Engineer: The target is an HPr domain-containing protein from Clostridia: MTVRKVQFESMDEVNRFLDVTEHFPFAVDLKRGSRTVNGKSILGVASIGLGREMDFCAHVPELAPEITSSLGFCMR

The starting antibody Fv is: VH: QVQLVESGGGVVQPGRSLRLSCAASGFTFSKSRMHWVRQAPGKGLEWVAVILYDGSLKYYADSVKGRFTISRDNSKNTLYLQMNSLRAEDTAVYYCARDRRPRRLRTWKMDIWGQGTMVTVSS VL: DIQMTQSPSTLSASVGDRVTITCRASQSIDSSLAWYQQKPGKAPKLLIYKASILQSGVPLRFSGSGSGTEFTLTISSLQPDDFATYYCQQSYDGWTFGQGTKVEIK

Predicted structure:
């Protein structure tokens, strides 16, 4: 499992994130405190909130460099 | 007319190799994720492998990792499965399937399947 | 890995009956579940995706429900054409099929 910190400042950033994650063959979760949401679901991601740092959990040993680059805008 | 046609199946001895092909027509092949799914005689469906539309990511079932390679040639609208070190347990009908995302939904569906090609691995 | 368990393995029903097939995931898969119909000697046919969305061209008597770990496929009034084996399949993390449910018409 790969864990990184992410944060969204707008719904445009949420949509950019989803445009990347929807193609993943593996699960992605977003976690903040005790809340876990599906990182490929617009309702899930939107419900966790803007302007708050959270854990991006990908169910793979490591992310391909292309994926890490594509998500750079929201990595912290 | 949307169509997937598998070929390359046959009878082979254990330890040998086969290459399956899946010819696609009637849709934009380069925008689809593609899968191989197999079914042993009298048994259920078993997912084998997936390849993303541009070939950038490939994932395999544990039972075939290291032996099978999925690939695609988008200029020929063709999906491939290279099967090496074949075992009796690989005996199955092999299907290719198109996986696509409807334009307005953030969800995927395997909506088109080929008719399958039979692979028999026996001594 | 996410395991998918279907129940029952086999069921017999009469034309006109309401049929329900259950699929249980070993962990939450949100709504990332599909249902397929397969007739002998034929390729699987997609019926339902995202747990509840009916595929185009599939009769309205088919419906899907559930989220998380528990899902159902319902045939509201069984027809002779519905004699087949049905598979659920998760796509939340990789792809895993259930073992299948054979529906036999009395």
């Amino acid at each position: 499992m790969t864990v990184r910190k992410v944060q969204f400042e707008s719904m445009d950033e949420v949509n950019r994130f989803l445009d990347v994650t929807e193609h993943f063959p593996f699960a992605v979760d977003l976690k903040r405190g005790s809340r876990t949401v599906n990182g490929k679901s617009i309702l899930g991601v939107a419900s966790i909130g803007l302007g708050r740092e959270m854990d991006f959990c990908a169910h793979v040993p490591e992310l391909a460099p292309e994926i890490t680059s594509s998500l750079g805008f929201c990595m912290r | 007319q949307v169509q997937l046609v598998e070929s390359g199946g046959g009878v082979v001895q254990p330890g040998r190799s086969l290459r399956l092909s899946c010819a696609a027509s009637g849709f934009t092949f380069s925008k689809s994720r593609m899968h191989w799914v197999r079914q042993a005689p009298g048994k259920g469906l078993e997912w084998v492998a997936v390849i993303l539309y541009d070939g950038s990511l490939k994932y395999y079932a544990d039972s075939v990792k290291g032996r099978f390679t999925i690939s695609r040639d988008n200029s020929k609208n063709t999906l491939y499965l290279q099967m090496n070190s074949l075992r009796a347990e690989d005996t199955a009908v092999y299907y290719c399937a198109r996986d696509r995302r409807p334009r307005r939904l953030r969800t995927w569906k395997m909506d088109i399947w080929g008719q399958g090609t039979m692979v028999t691995v026996s001594s | 890995d996410i395991q998918m368990t279907q129940s029952p393995s086999t069921l017999s029903a009469s034309v006109g009956d309401r049929v329900t097939i259950t699929c249980r995931a070993s962990q939450s898969i949100d709504s990332s579940l599909a249902w397929y119909q397969q007739k002998p000697g034929k390729a699987p046919k997609l019926l339902i995706y995202k747990a509840s969305i009916l595929q185009s061209g599939v009769p309205l008597r088919f419906s899907g429900s559930g989220s998380g770990t528990e899902f159902t496929l319902t045939i509201s009034s069984l027809q002779p054409d519905d004699f087949a084996t049905y598979y659920c399949q998760q796509s939340y993390d990789g792809w895993t099929f259930g073992q299948g449910t054979k529906v036999e018409i009395k």

Analyst: All complexes here are modelled, and all binding outcomes are predicted rather than measured.

Engineer: Numbering each chain sequentially, HC Tyr53 rests against target His23, while LC Tyr92 touches target Ala27 and hydrogen-bonds to Asp29. Do HC Y53W and LC Y92H preserve, improve or reduce predicted binding?

Analyst: Predicted binding is preserved, so the starting design stays. HC Trp53 still covers His23. LC His92 only grazes the target, suggesting the Asp29 bond is dispensable.

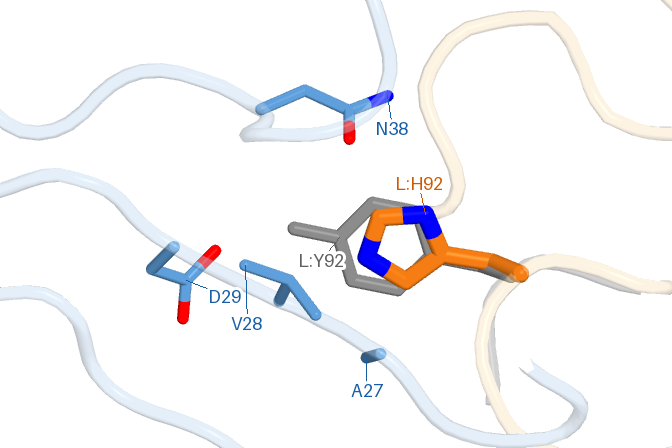
LC Y92H near target Ala27, Asp29 and Asn38, with the old side chain gray, the new orange and target residues blue. These views use one predicted model apiece and draw its polar contacts as dashes; the discussion ignores those that don't recur across predictions.

Engineer: HC Arg101 forms a salt bridge with target Glu22. HC Arg106 bridges Asp19 and Glu22 and contacts Asn15 and Leu18. How would HC R101N with R106I fare?

Analyst: Likely worse. HC Asn101 hardly reaches Glu22, and Ile106 lies against target Lys40 and Ser41. HC Arg104 takes over the acidic pair, but apparently cannot compensate fully.

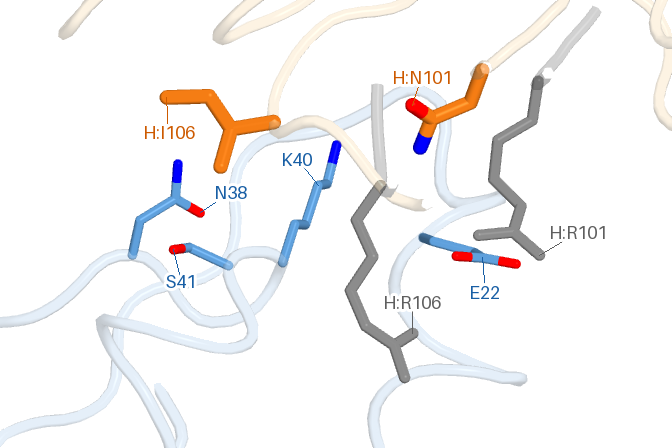
HC R106I and R101N near target Glu22, Lys40 and Ser41, with the old binder overlaid on the new pose.

Engineer: What does HC R106N with LC Y92H do to computed affinity, given their original links to target Asp19, Glu22 and Asp29?

Analyst: It lowers predicted affinity sharply, and no reliable pose emerges. LC Y92H was tolerated earlier, so losing the arginine's charge and reach is the likelier cause.

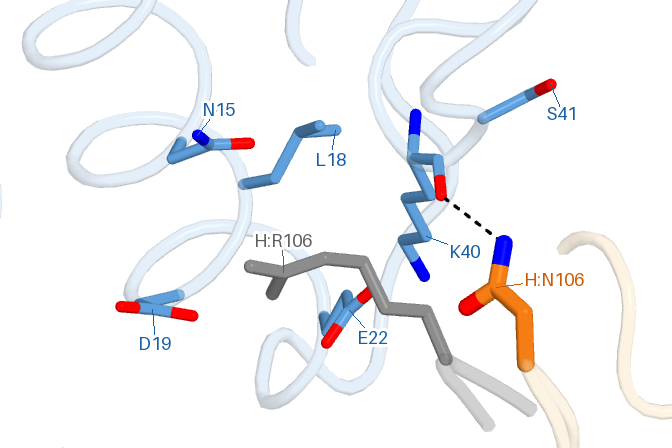
HC R106N near target Asp19 and Glu22.

Engineer: HC Trp108 lies against target Glu22 and His23, bonding to the Glu22 backbone. LC Trp95 touches target Pro25. Is HC W108H with LC W95Y predicted to bind more tightly, and so worth synthesizing?

Analyst: Yes, predicted binding improves, and it becomes the best design so far. HC His108 keeps the packing and hydrogen-bonds to His23. LC Tyr95 retains Pro25, which HC Val50 now touches too. Smaller rings may allow a closer fit, though neither substitution is isolated.

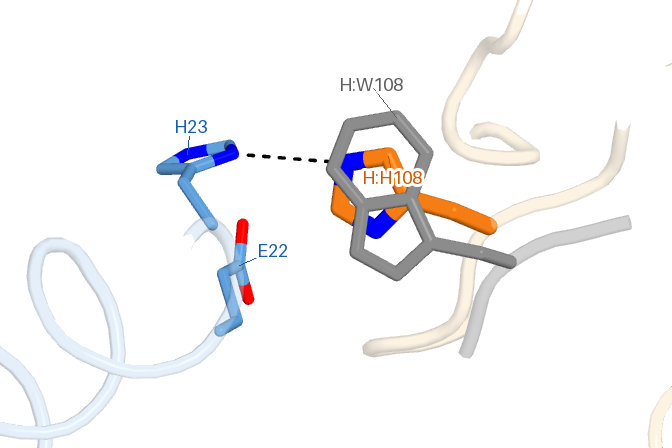
HC W108H beside target Glu22 and His23.

Engineer: HC Arg101 pairs with target Glu22, and LC Gly94 makes a backbone hydrogen bond with target Pro25. How does modelled binding respond to HC R101F plus LC G94F?

Analyst: It is predicted to improve, and both carry forward. HC Phe101 covers Glu22 and His23. LC Phe94 keeps the backbone bond and adds packing against Pro25 and Phe26. The extra buried surface plausibly outweighs the lost salt bridge and a few neighbouring contacts.

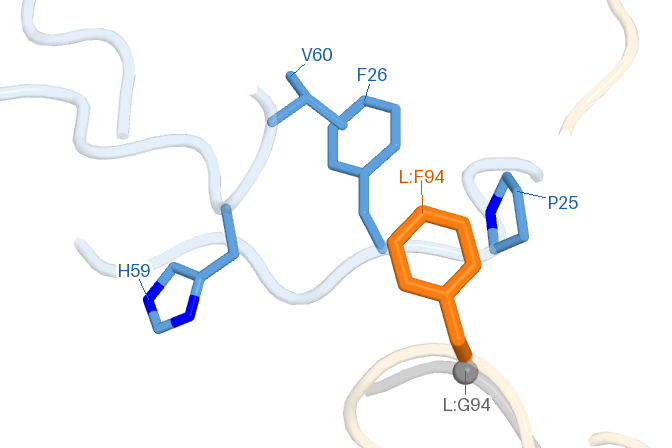
LC G94F beside target Pro25, Phe26 and Val60.

Engineer: HC Tyr53 now hydrogen-bonds to target His23, which HC Phe101 also touches. How would HC Y53D with F101L compare with the best design so far?

Analyst: Likely worse. HC Asp53 makes no lasting contact, and Leu101 reaches only Glu22. His23 loses two aromatic neighbours, which probably explains the decline.

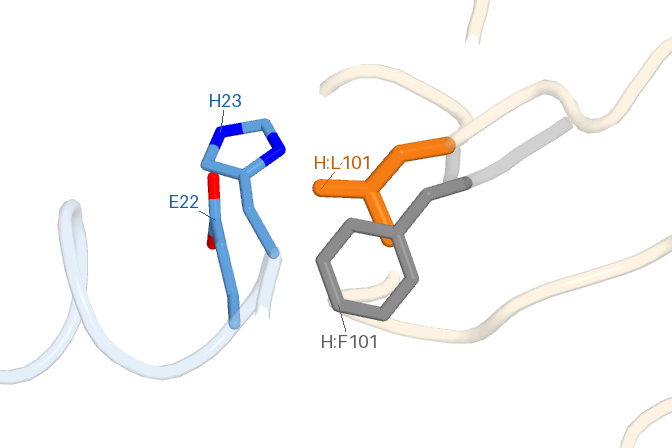
HC F101L beside target Glu22 and His23.

Engineer: HC Val50 touches target Pro25, and LC Phe94 covers Pro25 and Phe26. What are HC V50L and LC F94V expected to do to affinity?

Analyst: Predicted affinity falls steeply. HC Leu50 still meets Pro25, but LC Val94 keeps only its backbone bond, and LC Tyr95 loses Pro25. Valine may be too short to replace the ring, and leucine may crowd its neighbours.

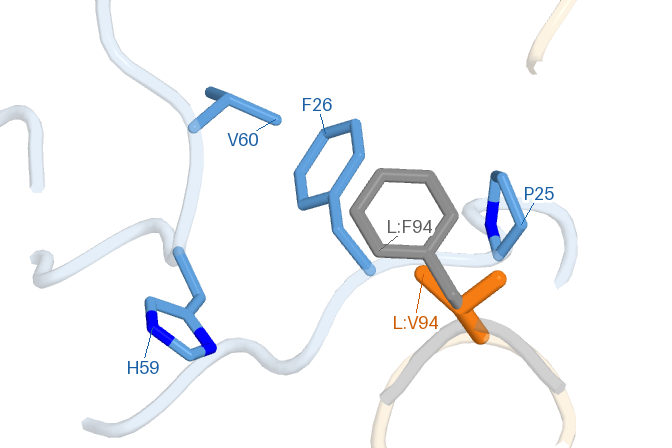
LC F94V near target Pro25 and Phe26.

Engineer: HC Ser32 has no consistent target contact. Is HC S32F worth making?

Analyst: Probably not, as predicted binding looks unchanged. The phenylalanine finds no partner either, so it adds nothing to the interface.

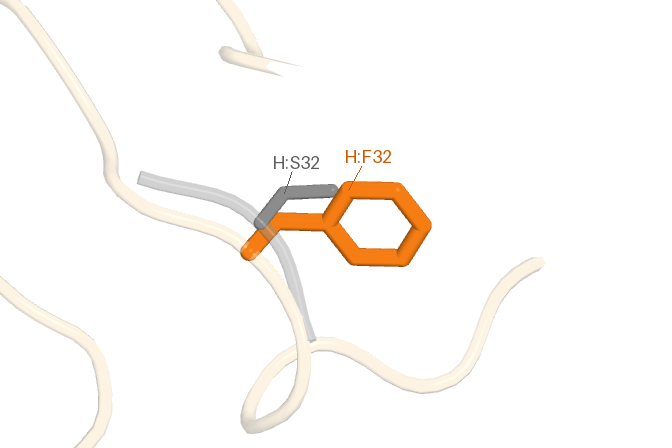
HC S32F, with no target residue near enough to show.

Engineer: HC Arg106 bridges target Glu22, and LC Tyr95 touches target Pro25. Do HC R106F and LC Y95H preserve, improve or reduce computed binding?

Analyst: They reduce it in the predictions. HC Phe106 settles against target Lys40 and Ser41, while LC His95 loses Pro25. Giving up both a charge pair and nonpolar packing probably costs more than the new contacts return.

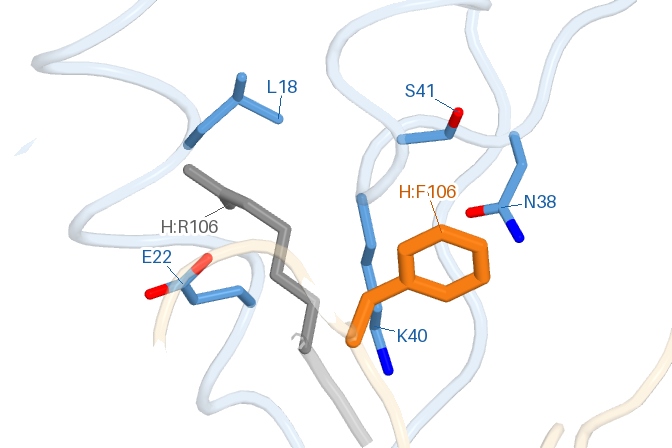
HC R106F near target Glu22, Lys40 and Ser41.

Engineer: HC Val50 rests on target Pro25. LC Asp93 hydrogen-bonds to the target's Ala27 backbone and touches His59. How would HC V50E with LC D93G fare?

Analyst: Likely far worse, and the pose changes. HC Glu50 bonds to His23 but sits near the similarly charged Glu22, while LC Gly93 loses contact. Repulsion and a missing anchor could both contribute.

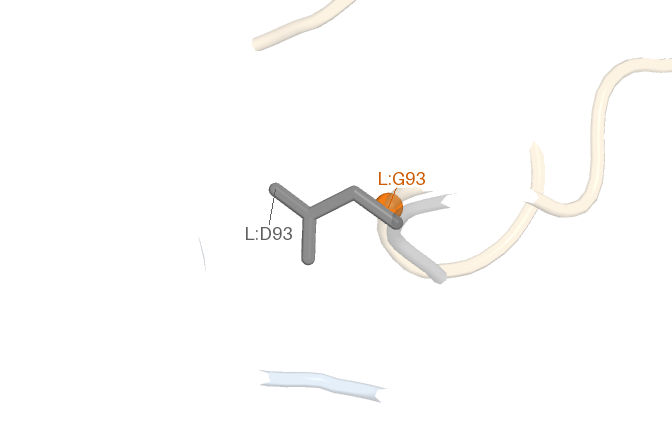
LC D93G, with the old binder overlaid on the new pose and no target residue near enough to show.

Engineer: What does LC D93Y alone do to modelled affinity, replacing that aspartate against target Ala27 and His59?

Analyst: It lowers predicted affinity greatly, leaving no dependable pose. This spot seems to need a compact hydrogen-bond acceptor, and tyrosine is probably too bulky.

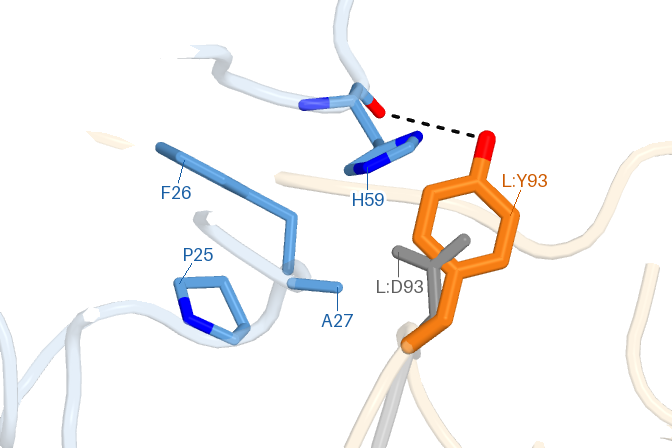
LC D93Y near target Ala27 and His59.

Engineer: HC Arg33 bonds to the target's His23 backbone, and HC Tyr59 covers target Pro25 and Phe26. Is HC R33H with Y59A worth synthesizing?

Analyst: No, it is predicted to bind far worse. HC His33 still bonds to His23, but Tyr53 no longer does, and Ala59 loses Phe26. Uncovering that hydrophobic patch may matter, though the two effects cannot be separated.

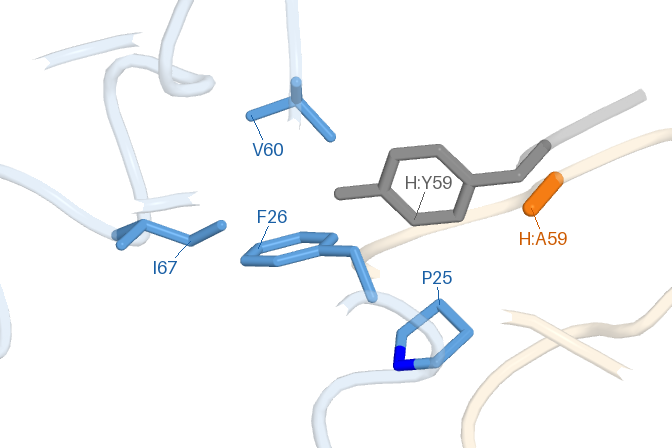
HC Y59A near target Pro25, Phe26 and Val60.

Engineer: HC Ser56 just brushes target Glu66. How is binding expected to respond to HC S56R?

Analyst: Predicted binding improves, making this the best design so far. HC Arg56 lies against Glu66 and forms a salt bridge, and HC Tyr59 picks up target Val60. Arginine's length and charge appear to suit an acid that serine could scarcely reach.

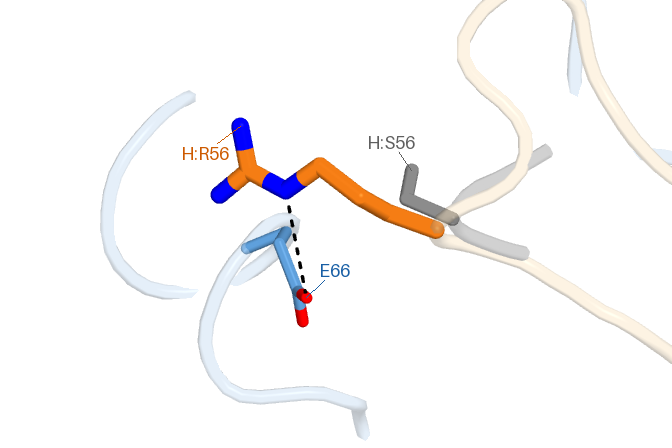
HC S56R beside target Glu66.

Engineer: HC Leu52 sits against target Pro25. How would the binder fare with HC L52V?

Analyst: Likely far worse. Valine, one carbon shorter, loses steady contact with the target, suggesting that the packing around Pro25 depends on precise reach.

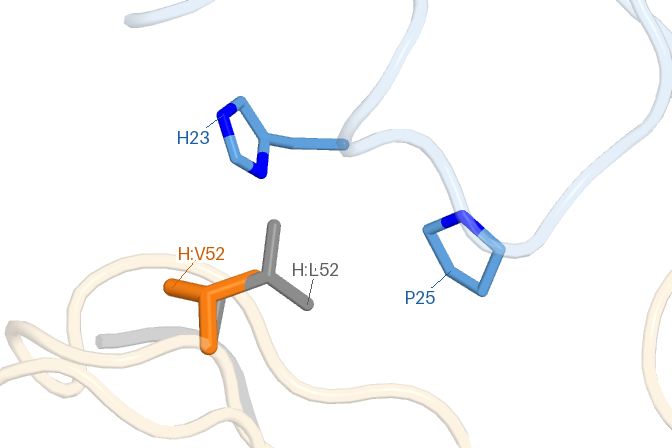
HC L52V near target His23 and Pro25.

Engineer: HC Arg103 forms a salt bridge with target Asp19. What does HC R103K do to computed affinity?

Analyst: Nothing meaningful in the predictions, so arginine stays. Lysine bridges both Asp19 and Glu22, suggesting either positive side chain serves here.

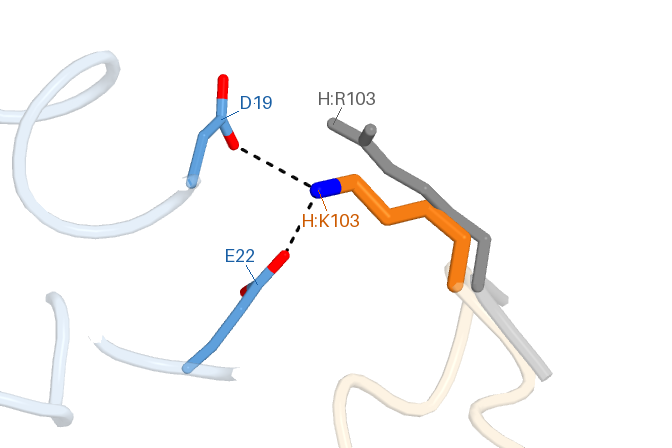
HC R103K beside target Asp19 and Glu22.

Engineer: LC Asp93 now hydrogen-bonds to both target Ala27 and His59, and LC Phe94 covers Pro25, Phe26 and Val60. Is LC D93Y with F94L worth making?

Analyst: No, it is expected to bind far worse, with no convincing pose. LC D93Y alone behaved this way, so little can be inferred about the leucine.

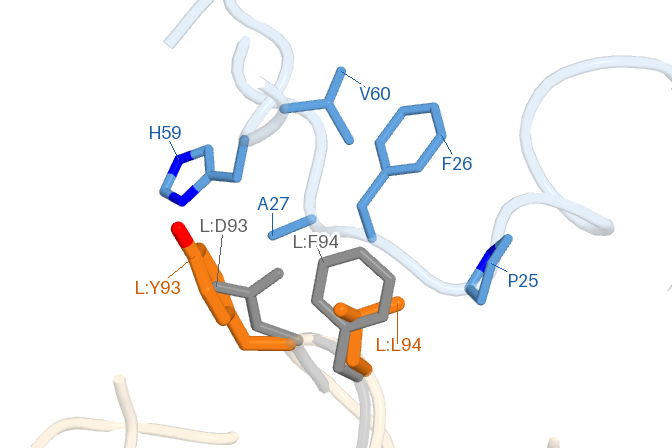
LC D93Y and F94L overlaid on the earlier design's pose, near target Pro25, Phe26, Ala27 and His59.

Engineer: Does LC D93F, at that same contact with target Ala27 and His59, preserve, improve or reduce modelled binding?

Analyst: Predicted binding is greatly reduced, and the pose is again unresolved. Phenylalanine is bulky and cannot supply aspartate's hydrogen bonds, a loss it shares with glycine.

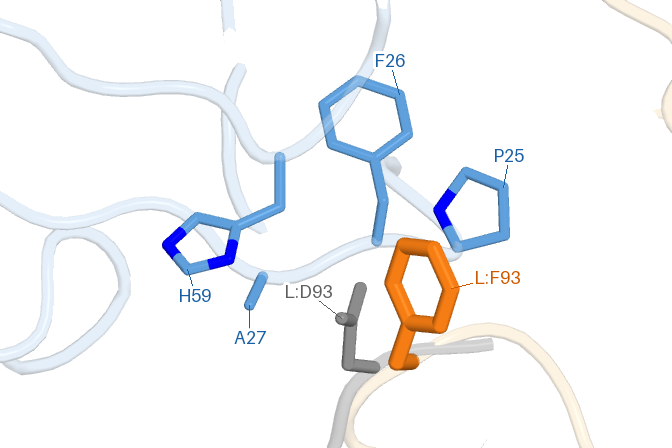
LC D93F near target Ala27 and His59.

Engineer: HC His108 touches target His23 and bonds to the Glu22 backbone. LC Tyr95 rests on target Pro25. How would HC H108S with LC Y95F fare?

Analyst: Likely far worse. LC Phe95 keeps Pro25, but HC Ser108 loses contact, and HC Arg106 gives up target Asp19. The missing histidine ring is the likelier cause, though tyrosine's hydroxyl could also matter.

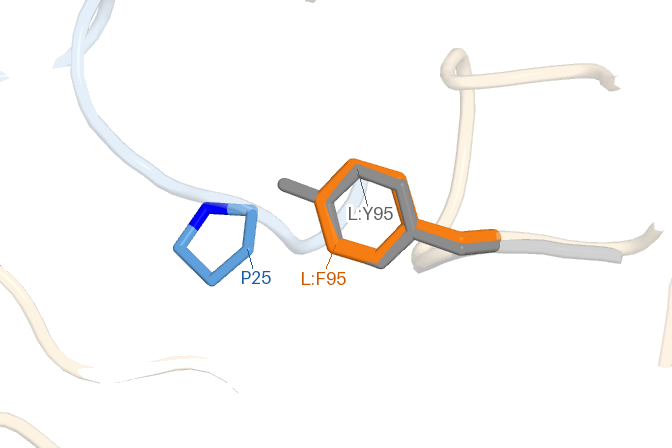
LC Y95F beside target Pro25.

Engineer: Which design comes out best overall?

Analyst: The one carrying HC S56R, R101F and W108H with LC G94F and W95Y. It is predicted to bind far better than the start, with a confidently modelled interface: VH: QVQLVESGGGVVQPGRSLRLSCAASGFTFSKSRMHWVRQAPGKGLEWVAVILYDGRLKYYADSVKGRFTISRDNSKNTLYLQMNSLRAEDTAVYYCARDRFPRRLRTHKMDIWGQGTMVTVSS VL: DIQMTQSPSTLSASVGDRVTITCRASQSIDSSLAWYQQKPGKAPKLLIYKASILQSGVPLRFSGSGSGTEFTLTISSLQPDDFATYYCQQSYDFYTFGQGTKVEIK

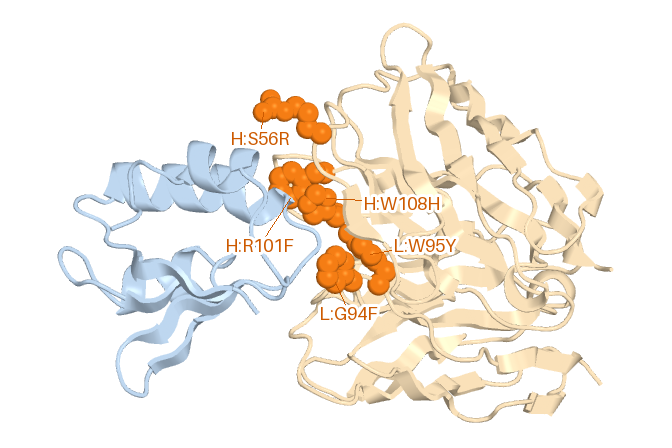
The final complex, with the target pale blue, the binder pale orange and side chains differing from the start as orange spheres.

Engineer: What does this target want from a binder?

Analyst: The predictions favor close nonpolar packing around target Pro25, Phe26 and Val60, supplied by HC Val50, Leu52 and Tyr59 and LC Phe94 and Tyr95. Around target Glu22 and His23 they favor rings, namely HC Tyr53, Phe101 and His108, with HC Arg33 bonding to the backbone.

Long positive side chains suit the target's acids: HC Arg56 for Glu66, and HC Arg106 with arginine or lysine at HC 103 for Asp19 and Glu22. LC Asp93 is the favored anchor at target Ala27 and His59, while HC 32 and LC 92 look more forgiving.

The clearest things to avoid are aromatics at LC 93 and shortening HC Leu52. Paired substitutions also argue against neutralizing HC Arg106, placing an acid near target Glu22, or trading interface rings for small side chains.